# Mutating a minibinder against a metallo-beta-lactamase domain protein

The target is a metallo-beta-lactamase domain-containing protein from Nitrososphaerota, and the sequence used may be a single domain of it. Its binding site combines largely hydrophobic strands with loops bearing glycine, aspartate and histidine. The 63-residue binder faces this site mainly through its first two helices.

Target sequence: MFVYHTPGHSKDSICLVGDGKIFSGDTLFVGNCGRIDLPGGSASELYHSLFDVLHSLDDNLVMYPGHDYGMAATSTIGNEKTTNPVMQKITEDSFVDRMGG

Starting binder: SYNMADIMLELVKRFPGQSFDRLIEAGQKVYRKMKAQGNFDPAREELERLLDEALDEVLAENQ

Nothing here is measured in a lab: every structure and outcome is a computed prediction. Each mutant is made from the best design so far and compared with it.

## Aspartate 21 to asparagine, tyrosine 31 to valine

Changing aspartate 21 to asparagine and tyrosine 31 to valine, both in helix 2, is predicted to hurt binding. Asn21 removes a negative charge near the target's Asp19. However, Tyr31 packs against the target's His67 and hydrogen-bonds to His67 and Asp68, whereas Val31 only rests against Tyr69. The binder's Asn3 also loses His67. The missing hydrogen bonds may be the cost, though the pair is not separated. Neither mutation is kept.

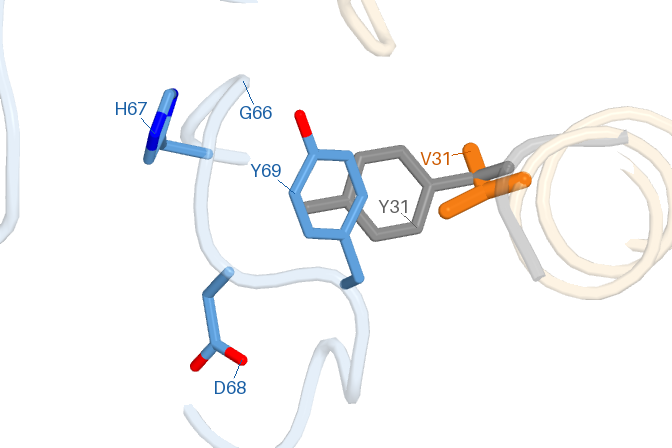
Tyrosine 31 to valine near the target's His67, Asp68 and Tyr69, with the old side chain gray, the new one orange and target residues blue. These views use one predicted model apiece and draw its polar contacts as dashes; the description keeps to bonds found in a majority of the models.

## Phenylalanine 20 to glutamine, tyrosine 31 to lysine

The predicted result for phenylalanine 20 to glutamine with tyrosine 31 to lysine is a large setback. Phe20, in helix 2, lies against the target's Met1, Asp19 and Phe23; polar Gln20 loses Phe23. Lys31 trades tyrosine's contacts for a hydrogen bond to the backbone of the target's Gly66. Either lost ring could matter, and both mutations are dropped.

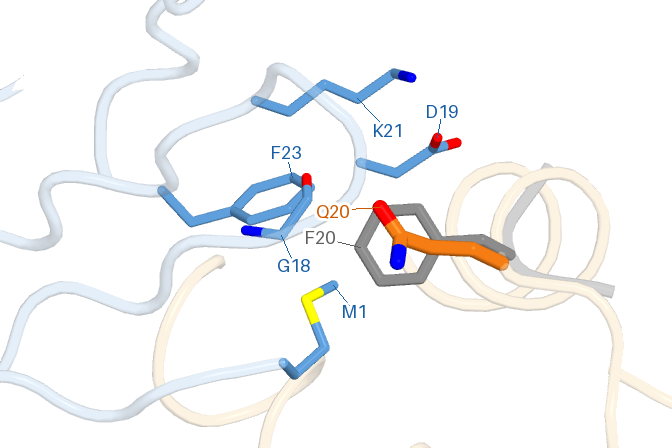
Phenylalanine 20 to glutamine near the target's Met1, Asp19 and Phe23.

## Methionine 4 to glutamine, alanine 5 to glutamine

Methionine 4 to glutamine with alanine 5 to glutamine probably impairs modelled binding. Both original helix 1 residues touch the target's Phe23. Gln4 leaves it for Tyr64 and Pro65, while retaining the backbone hydrogen bond to Gly66. Gln5 hydrogen-bonds to the backbone of Ile14 and Phe23. Meanwhile, the binder's Asn3 loses the target's Gly25 and Asp26. The new polar contacts apparently fail to repay the losses, so the pair is discarded.

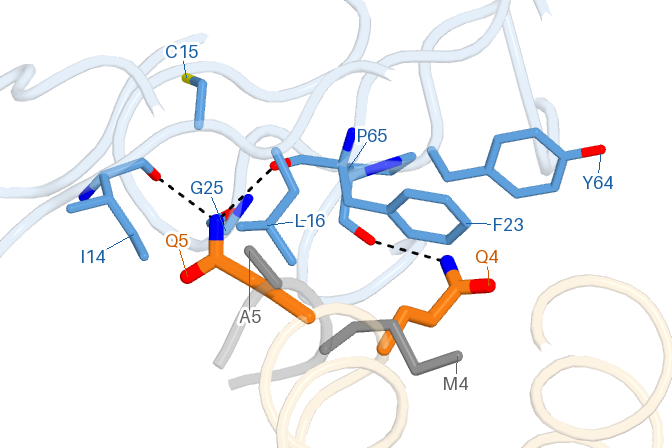
Methionine 4 and alanine 5 to glutamine near the target's Ile14, Phe23, Tyr64 and Pro65.

## Asparagine 3 to glutamine, leucine 9 to phenylalanine

With asparagine 3 to glutamine and leucine 9 to phenylalanine, the binder is expected to hold the target far more loosely. Asn3, just before helix 1, nestles among the target's Gly25, Asp26, Gly66 and His67 and hydrogen-bonds to Asp26. Leu9, in helix 1, touches the target's Ile14. Both replacements are larger and might crowd the site, but the mutant cannot be placed reliably enough to tell. Neither is retained.

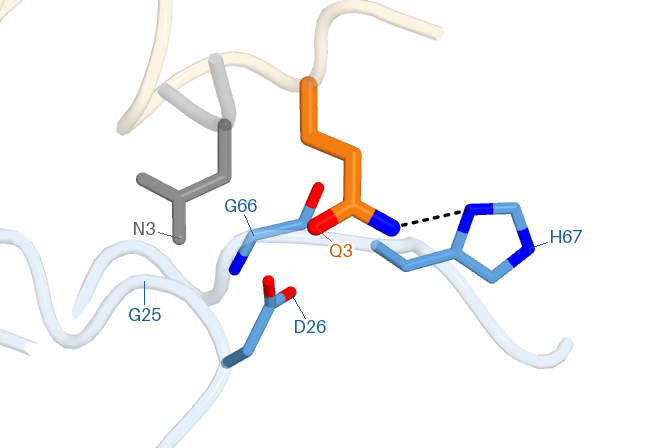
Asparagine 3 to glutamine near the target's Gly25, Asp26, Gly66 and His67.

## Arginine 32 to lysine, lysine 35 to serine

Mutating arginine 32 to lysine and lysine 35 to serine preserves predicted binding. Position 32 in helix 2 has no lasting target contact either way. Ser35 gives up Lys35's salt bridge to the target's Asp68, which suggests that this bridge adds little. The starting design stays in place.

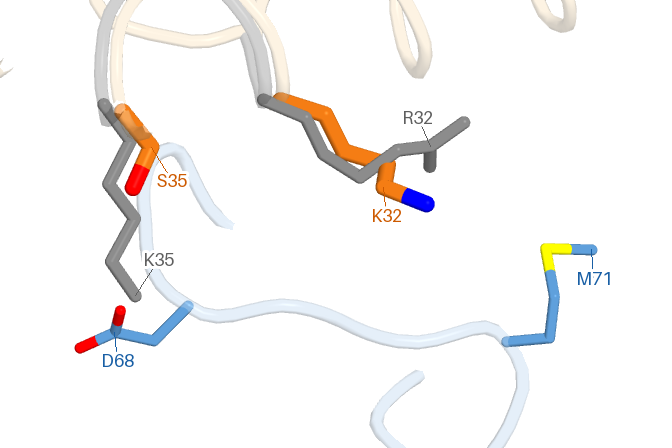
Arginine 32 to lysine and lysine 35 to serine near the target's Asp68 and Met71.

## Valine 12 to aspartate

Valine 12 to aspartate is predicted to hurt binding. Both side chains reach from helix 1 to the target's Met1, so the contact survives but its chemistry changes. A carboxylate beside methionine probably sheds water without gaining a polar partner. Valine stays.

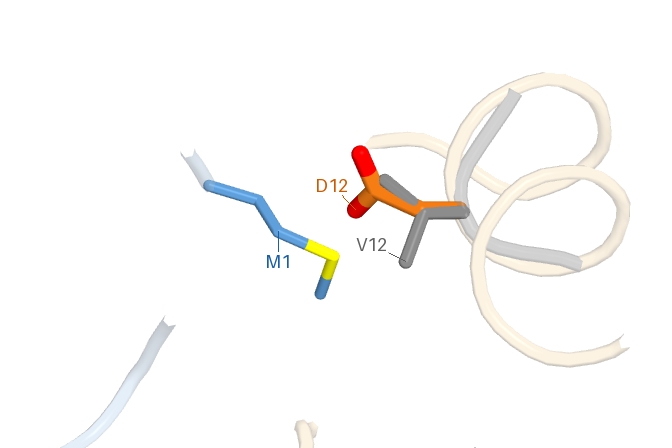
Valine 12 to aspartate beside the target's Met1.

## Aspartate 21 to phenylalanine

For aspartate 21 to phenylalanine, the computed outcome is a large setback. The mutation removes the like charge near the target's Asp19, but leaves no dependable model of the complex, so contacts cannot explain it. Neither this nor the earlier Asn21 mutant shows a benefit from neutralizing the position. Aspartate remains.

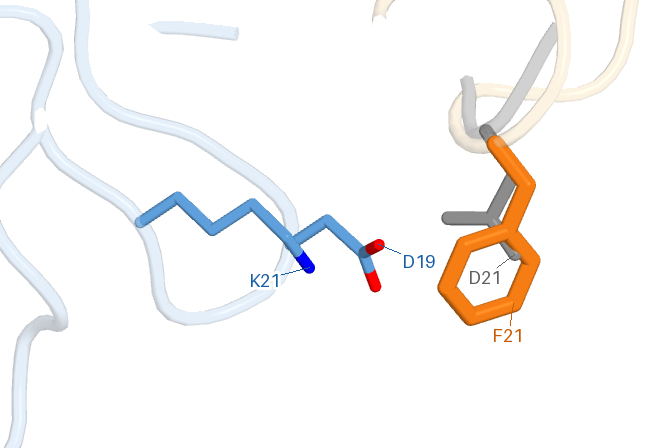
Aspartate 21 to phenylalanine near the target's Asp19 and Lys21.

## Arginine 32 to tryptophan

Arginine 32 to tryptophan is probably a wash for modelled binding. Arginine has no stable partner on the target, while tryptophan hydrogen-bonds to the backbone of its Tyr69. A bond at the rim may merely replace one to water. The mutation is not kept.

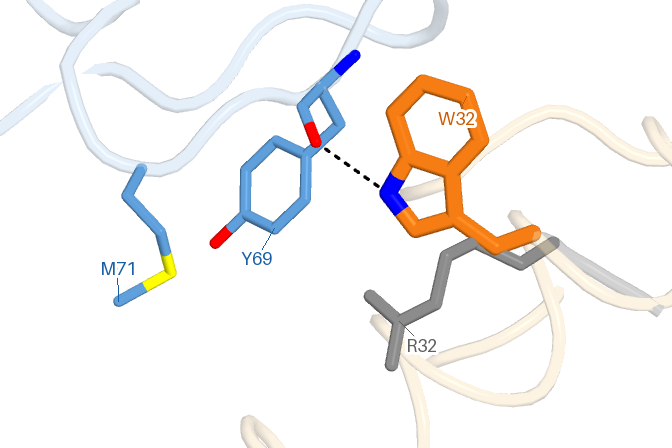
Arginine 32 to tryptophan near the target's Tyr69 and Met71.

## Glutamine 28 to glutamate

After glutamine 28 to glutamate, the binder is expected to bind about as before. Gln28, in helix 2, makes no consistent target contact, and Glu28 only grazes the target's Met71. The added charge seems to find no useful partner, and glutamine stays.

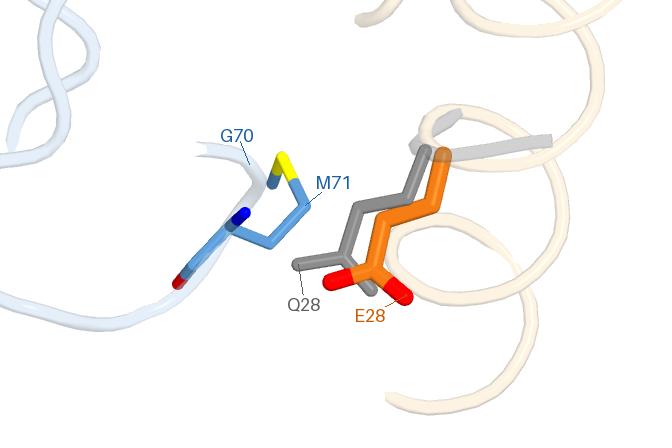
Glutamine 28 to glutamate near the target's Gly70 and Met71.

## Phenylalanine 20 to methionine

Mutating phenylalanine 20 to methionine enhances predicted binding. Met20 keeps the ring's contacts with the target's Met1, Asp19 and Phe23 and adds Lys21. Elsewhere, the binder's Leu9 gains the target's Leu16 and its Ile24 gains Tyr64, although Met4 loses Phe23. A flexible hydrophobic chain may let both helices settle more comfortably on the strands. This mutant becomes the best design so far.

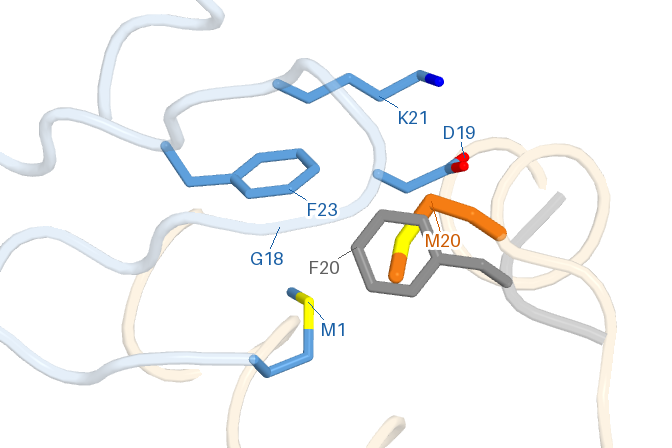
Phenylalanine 20 to methionine near the target's Met1, Asp19, Lys21 and Phe23.

## Lysine 33 to arginine, glutamine 37 to arginine

Lysine 33 to arginine with glutamine 37 to arginine neither helps nor hurts predicted binding. These helix 2 positions do not engage the target before or after, so the extra positive charge presumably faces solvent. The Met20 design continues without them.

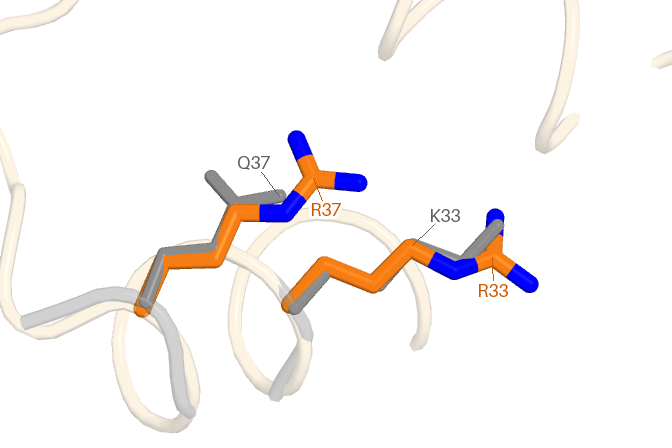
Lysine 33 and glutamine 37 to arginine, with no target residue close enough to draw.

## Methionine 20 to glutamine

The prediction for methionine 20 to glutamine is a setback. Gln20 still touches the target's Met1 and Asp19 but loses Lys21 and Phe23. The binder's Leu9 and Ile24 lose their newly gained contacts, while Met4 returns to the target's Phe23. Since glutamine is also long and flexible, methionine's hydrophobicity probably matters. Met20 is retained.

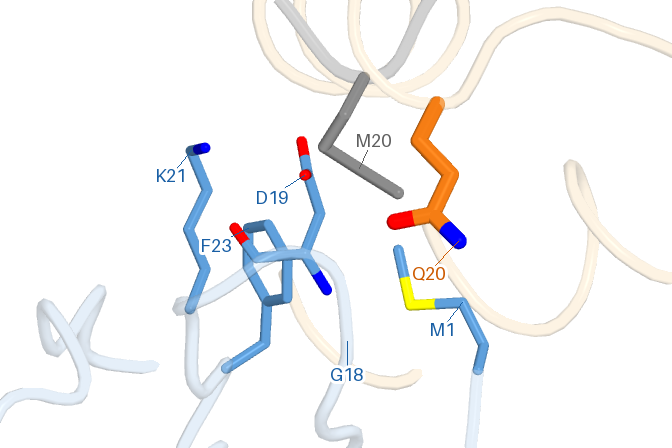
Methionine 20 to glutamine near the target's Met1, Asp19, Lys21 and Phe23.

## Glutamine 37 to asparagine

Glutamine 37 to asparagine probably leaves modelled binding unchanged. Neither amide holds a contact with the target, so shortening the side chain has little to disturb. The mutation is set aside.

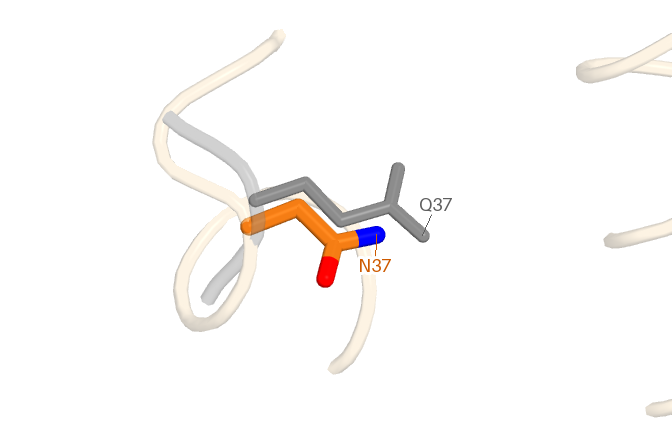
Glutamine 37 to asparagine, with no target residue close enough to draw.

## Methionine 8 to leucine

With methionine 8 to leucine, the binder is expected to bind much more loosely. Met8, in helix 1, rests on the target's Phe23; Leu8 does too and adds Leu16. Yet the binder's Val12 loses the target's Met1, and its Ile24 loses Tyr64. Branched leucine may shift the helices despite being hydrophobic. Methionine stays.

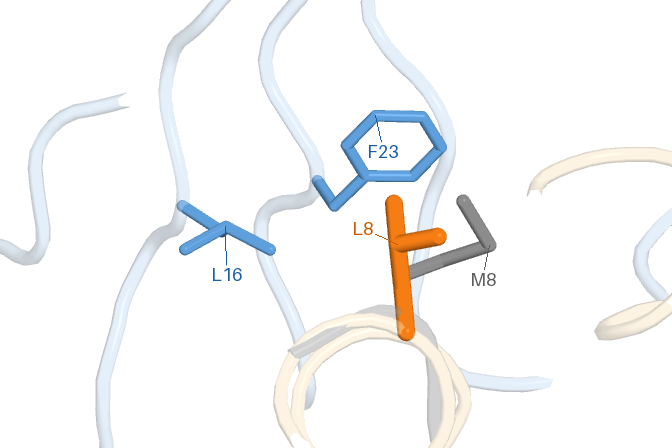
Methionine 8 to leucine near the target's Leu16 and Phe23.

## Methionine 4 to glutamine, leucine 9 to asparagine

Mutating methionine 4 to glutamine and leucine 9 to asparagine greatly diminishes predicted binding. At this stage, Met4 lies against the target's Gly66 and Met71, and Leu9 against its Val3 and Leu16. Amides plausibly suit these nonpolar neighbors poorly, but the mutant's placement is too uncertain to confirm that. Both mutations are dropped.

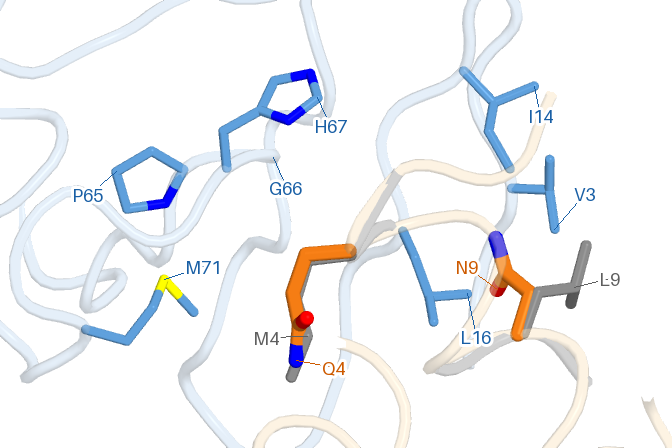
Methionine 4 to glutamine and leucine 9 to asparagine, laid onto the earlier design's pose near the target's Val3, Leu16, Gly66 and Met71.

## Methionine 8 to glutamine, valine 12 to isoleucine

Methionine 8 to glutamine with valine 12 to isoleucine is predicted to hurt binding badly. The positions still touch the target's Phe23 and Met1, respectively, while the binder's Tyr31 loses its hydrogen bond to the target's Asp68 backbone. These contacts hardly explain so large a drop. Position 8 may need a chain both unbranched and nonpolar, though Ile12 could also contribute. Neither is kept.

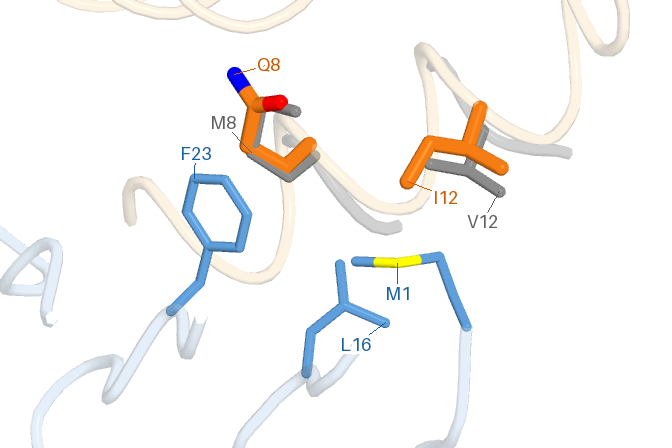
Methionine 8 to glutamine and valine 12 to isoleucine near the target's Met1, Leu16 and Phe23.

## Asparagine 3 to glutamine, tyrosine 31 to glutamine

For asparagine 3 to glutamine with tyrosine 31 to glutamine, the computed result is a large setback. Gln3 stays beside the target's Gly25 and Asp26 but loses Gly66, His67 and the hydrogen bond to Asp26. Gln31 touches His67 and hydrogen-bonds to the backbone of Gly66 and Asp68, but lacks tyrosine's hydrogen bond to His67. These loops may demand precise geometry from either position or both. The pair is discarded.

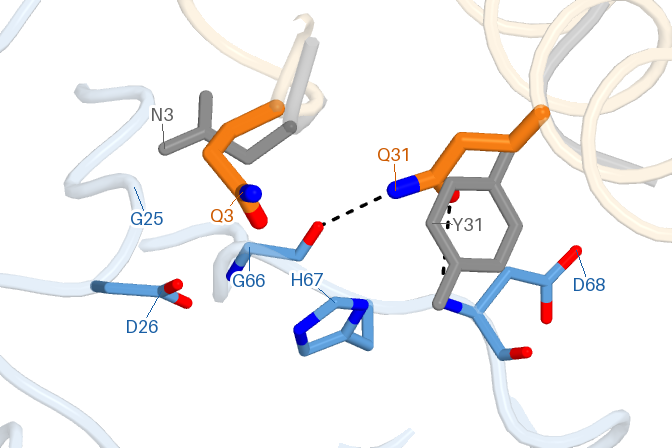
Asparagine 3 and tyrosine 31 to glutamine near the target's Asp26, Gly66, His67 and Asp68.

## Methionine 4 to leucine, isoleucine 24 to valine

Methionine 4 to leucine with isoleucine 24 to valine probably improves modelled binding. Leu4 exchanges the target's Met71 for Phe23 and keeps the backbone hydrogen bond to Gly66. In helix 2, the smaller Val24 retains isoleucine's contacts with the target's Lys21, Phe23 and Tyr64. The pair may fit more snugly around Phe23, though neither can be credited alone. Both join Met20 in the best design so far.

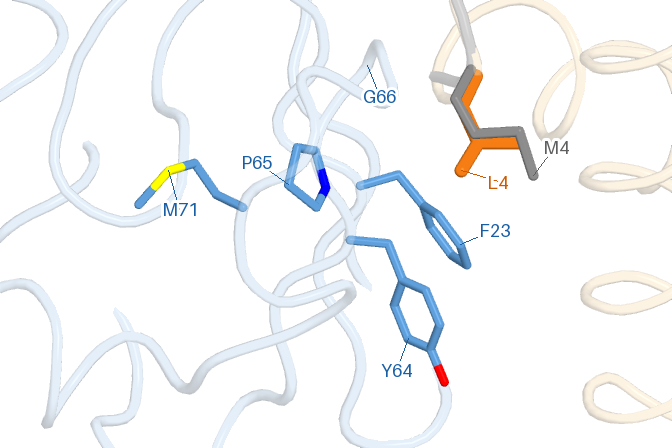
Methionine 4 to leucine near the target's Phe23, Gly66 and Met71.

## Serine 19 to asparagine

With serine 19 to asparagine, the binder is expected to bind much as before. This position, in the loop preceding helix 2, has no persistent target contact with either polar side chain. Serine stays.

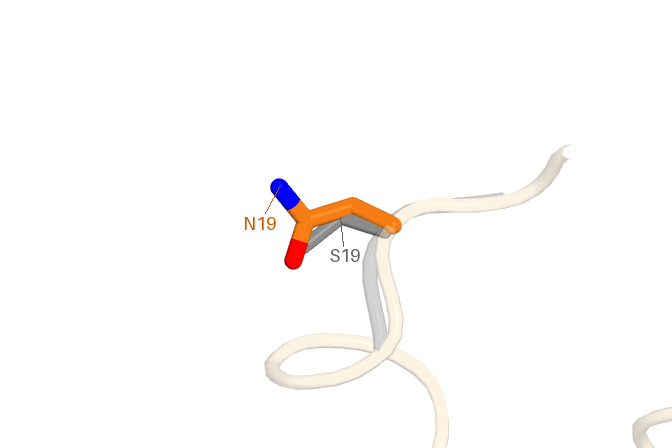
Serine 19 to asparagine, with no target residue close enough to draw.

## The final design

The best design overall carries methionine 4 to leucine, phenylalanine 20 to methionine and isoleucine 24 to valine. It is predicted to bind far better than the starting design, and its interface is modelled with confidence.

Final binder: SYNLADIMLELVKRFPGQSMDRLVEAGQKVYRKMKAQGNFDPAREELERLLDEALDEVLAENQ

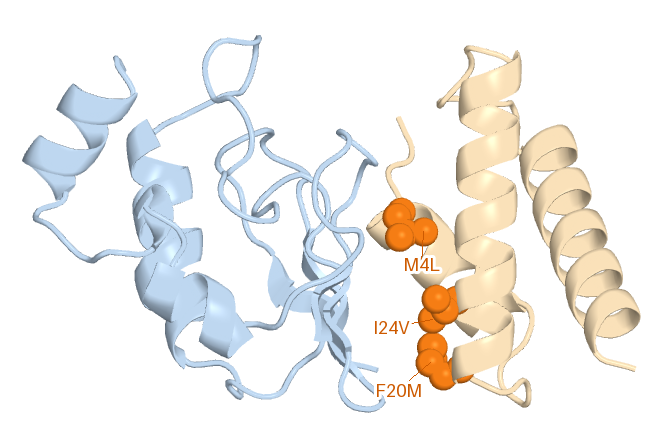
The final complex, with the target pale blue, the binder pale orange and side chains that differ from the start as orange spheres.

## What this target wants from a binder

The predictions favor well-fitted nonpolar side chains over the target's strands. The binder's Leu4, Ala5, Met8 and Val24 surround the target's Phe23, while Leu9 covers its Val3 and Leu16, and Val12 and Met20 meet its Met1. Shape matters too: methionine is preferred to leucine at position 8 and to phenylalanine at position 20.

At the target's loops, the predictions favor keeping the binder's Asn3 bonded to Asp26, Tyr31 bonded to His67 and Asp68, and the backbone of position 4 bonded to Gly66. The evidence for Asn3 and Tyr31 comes only from paired mutations. The binder's Asp21 also appears worth keeping: despite the nearby like charge, it forms a salt bridge with the target's Lys21 in the final model.

The predictions argue against polar or charged residues in the hydrophobic patch, a bulky ring at position 21, and trusting a new contact merely because it appears. The mutations tried at binder positions 19, 28, 32, 33, 35 and 37 make little computed difference.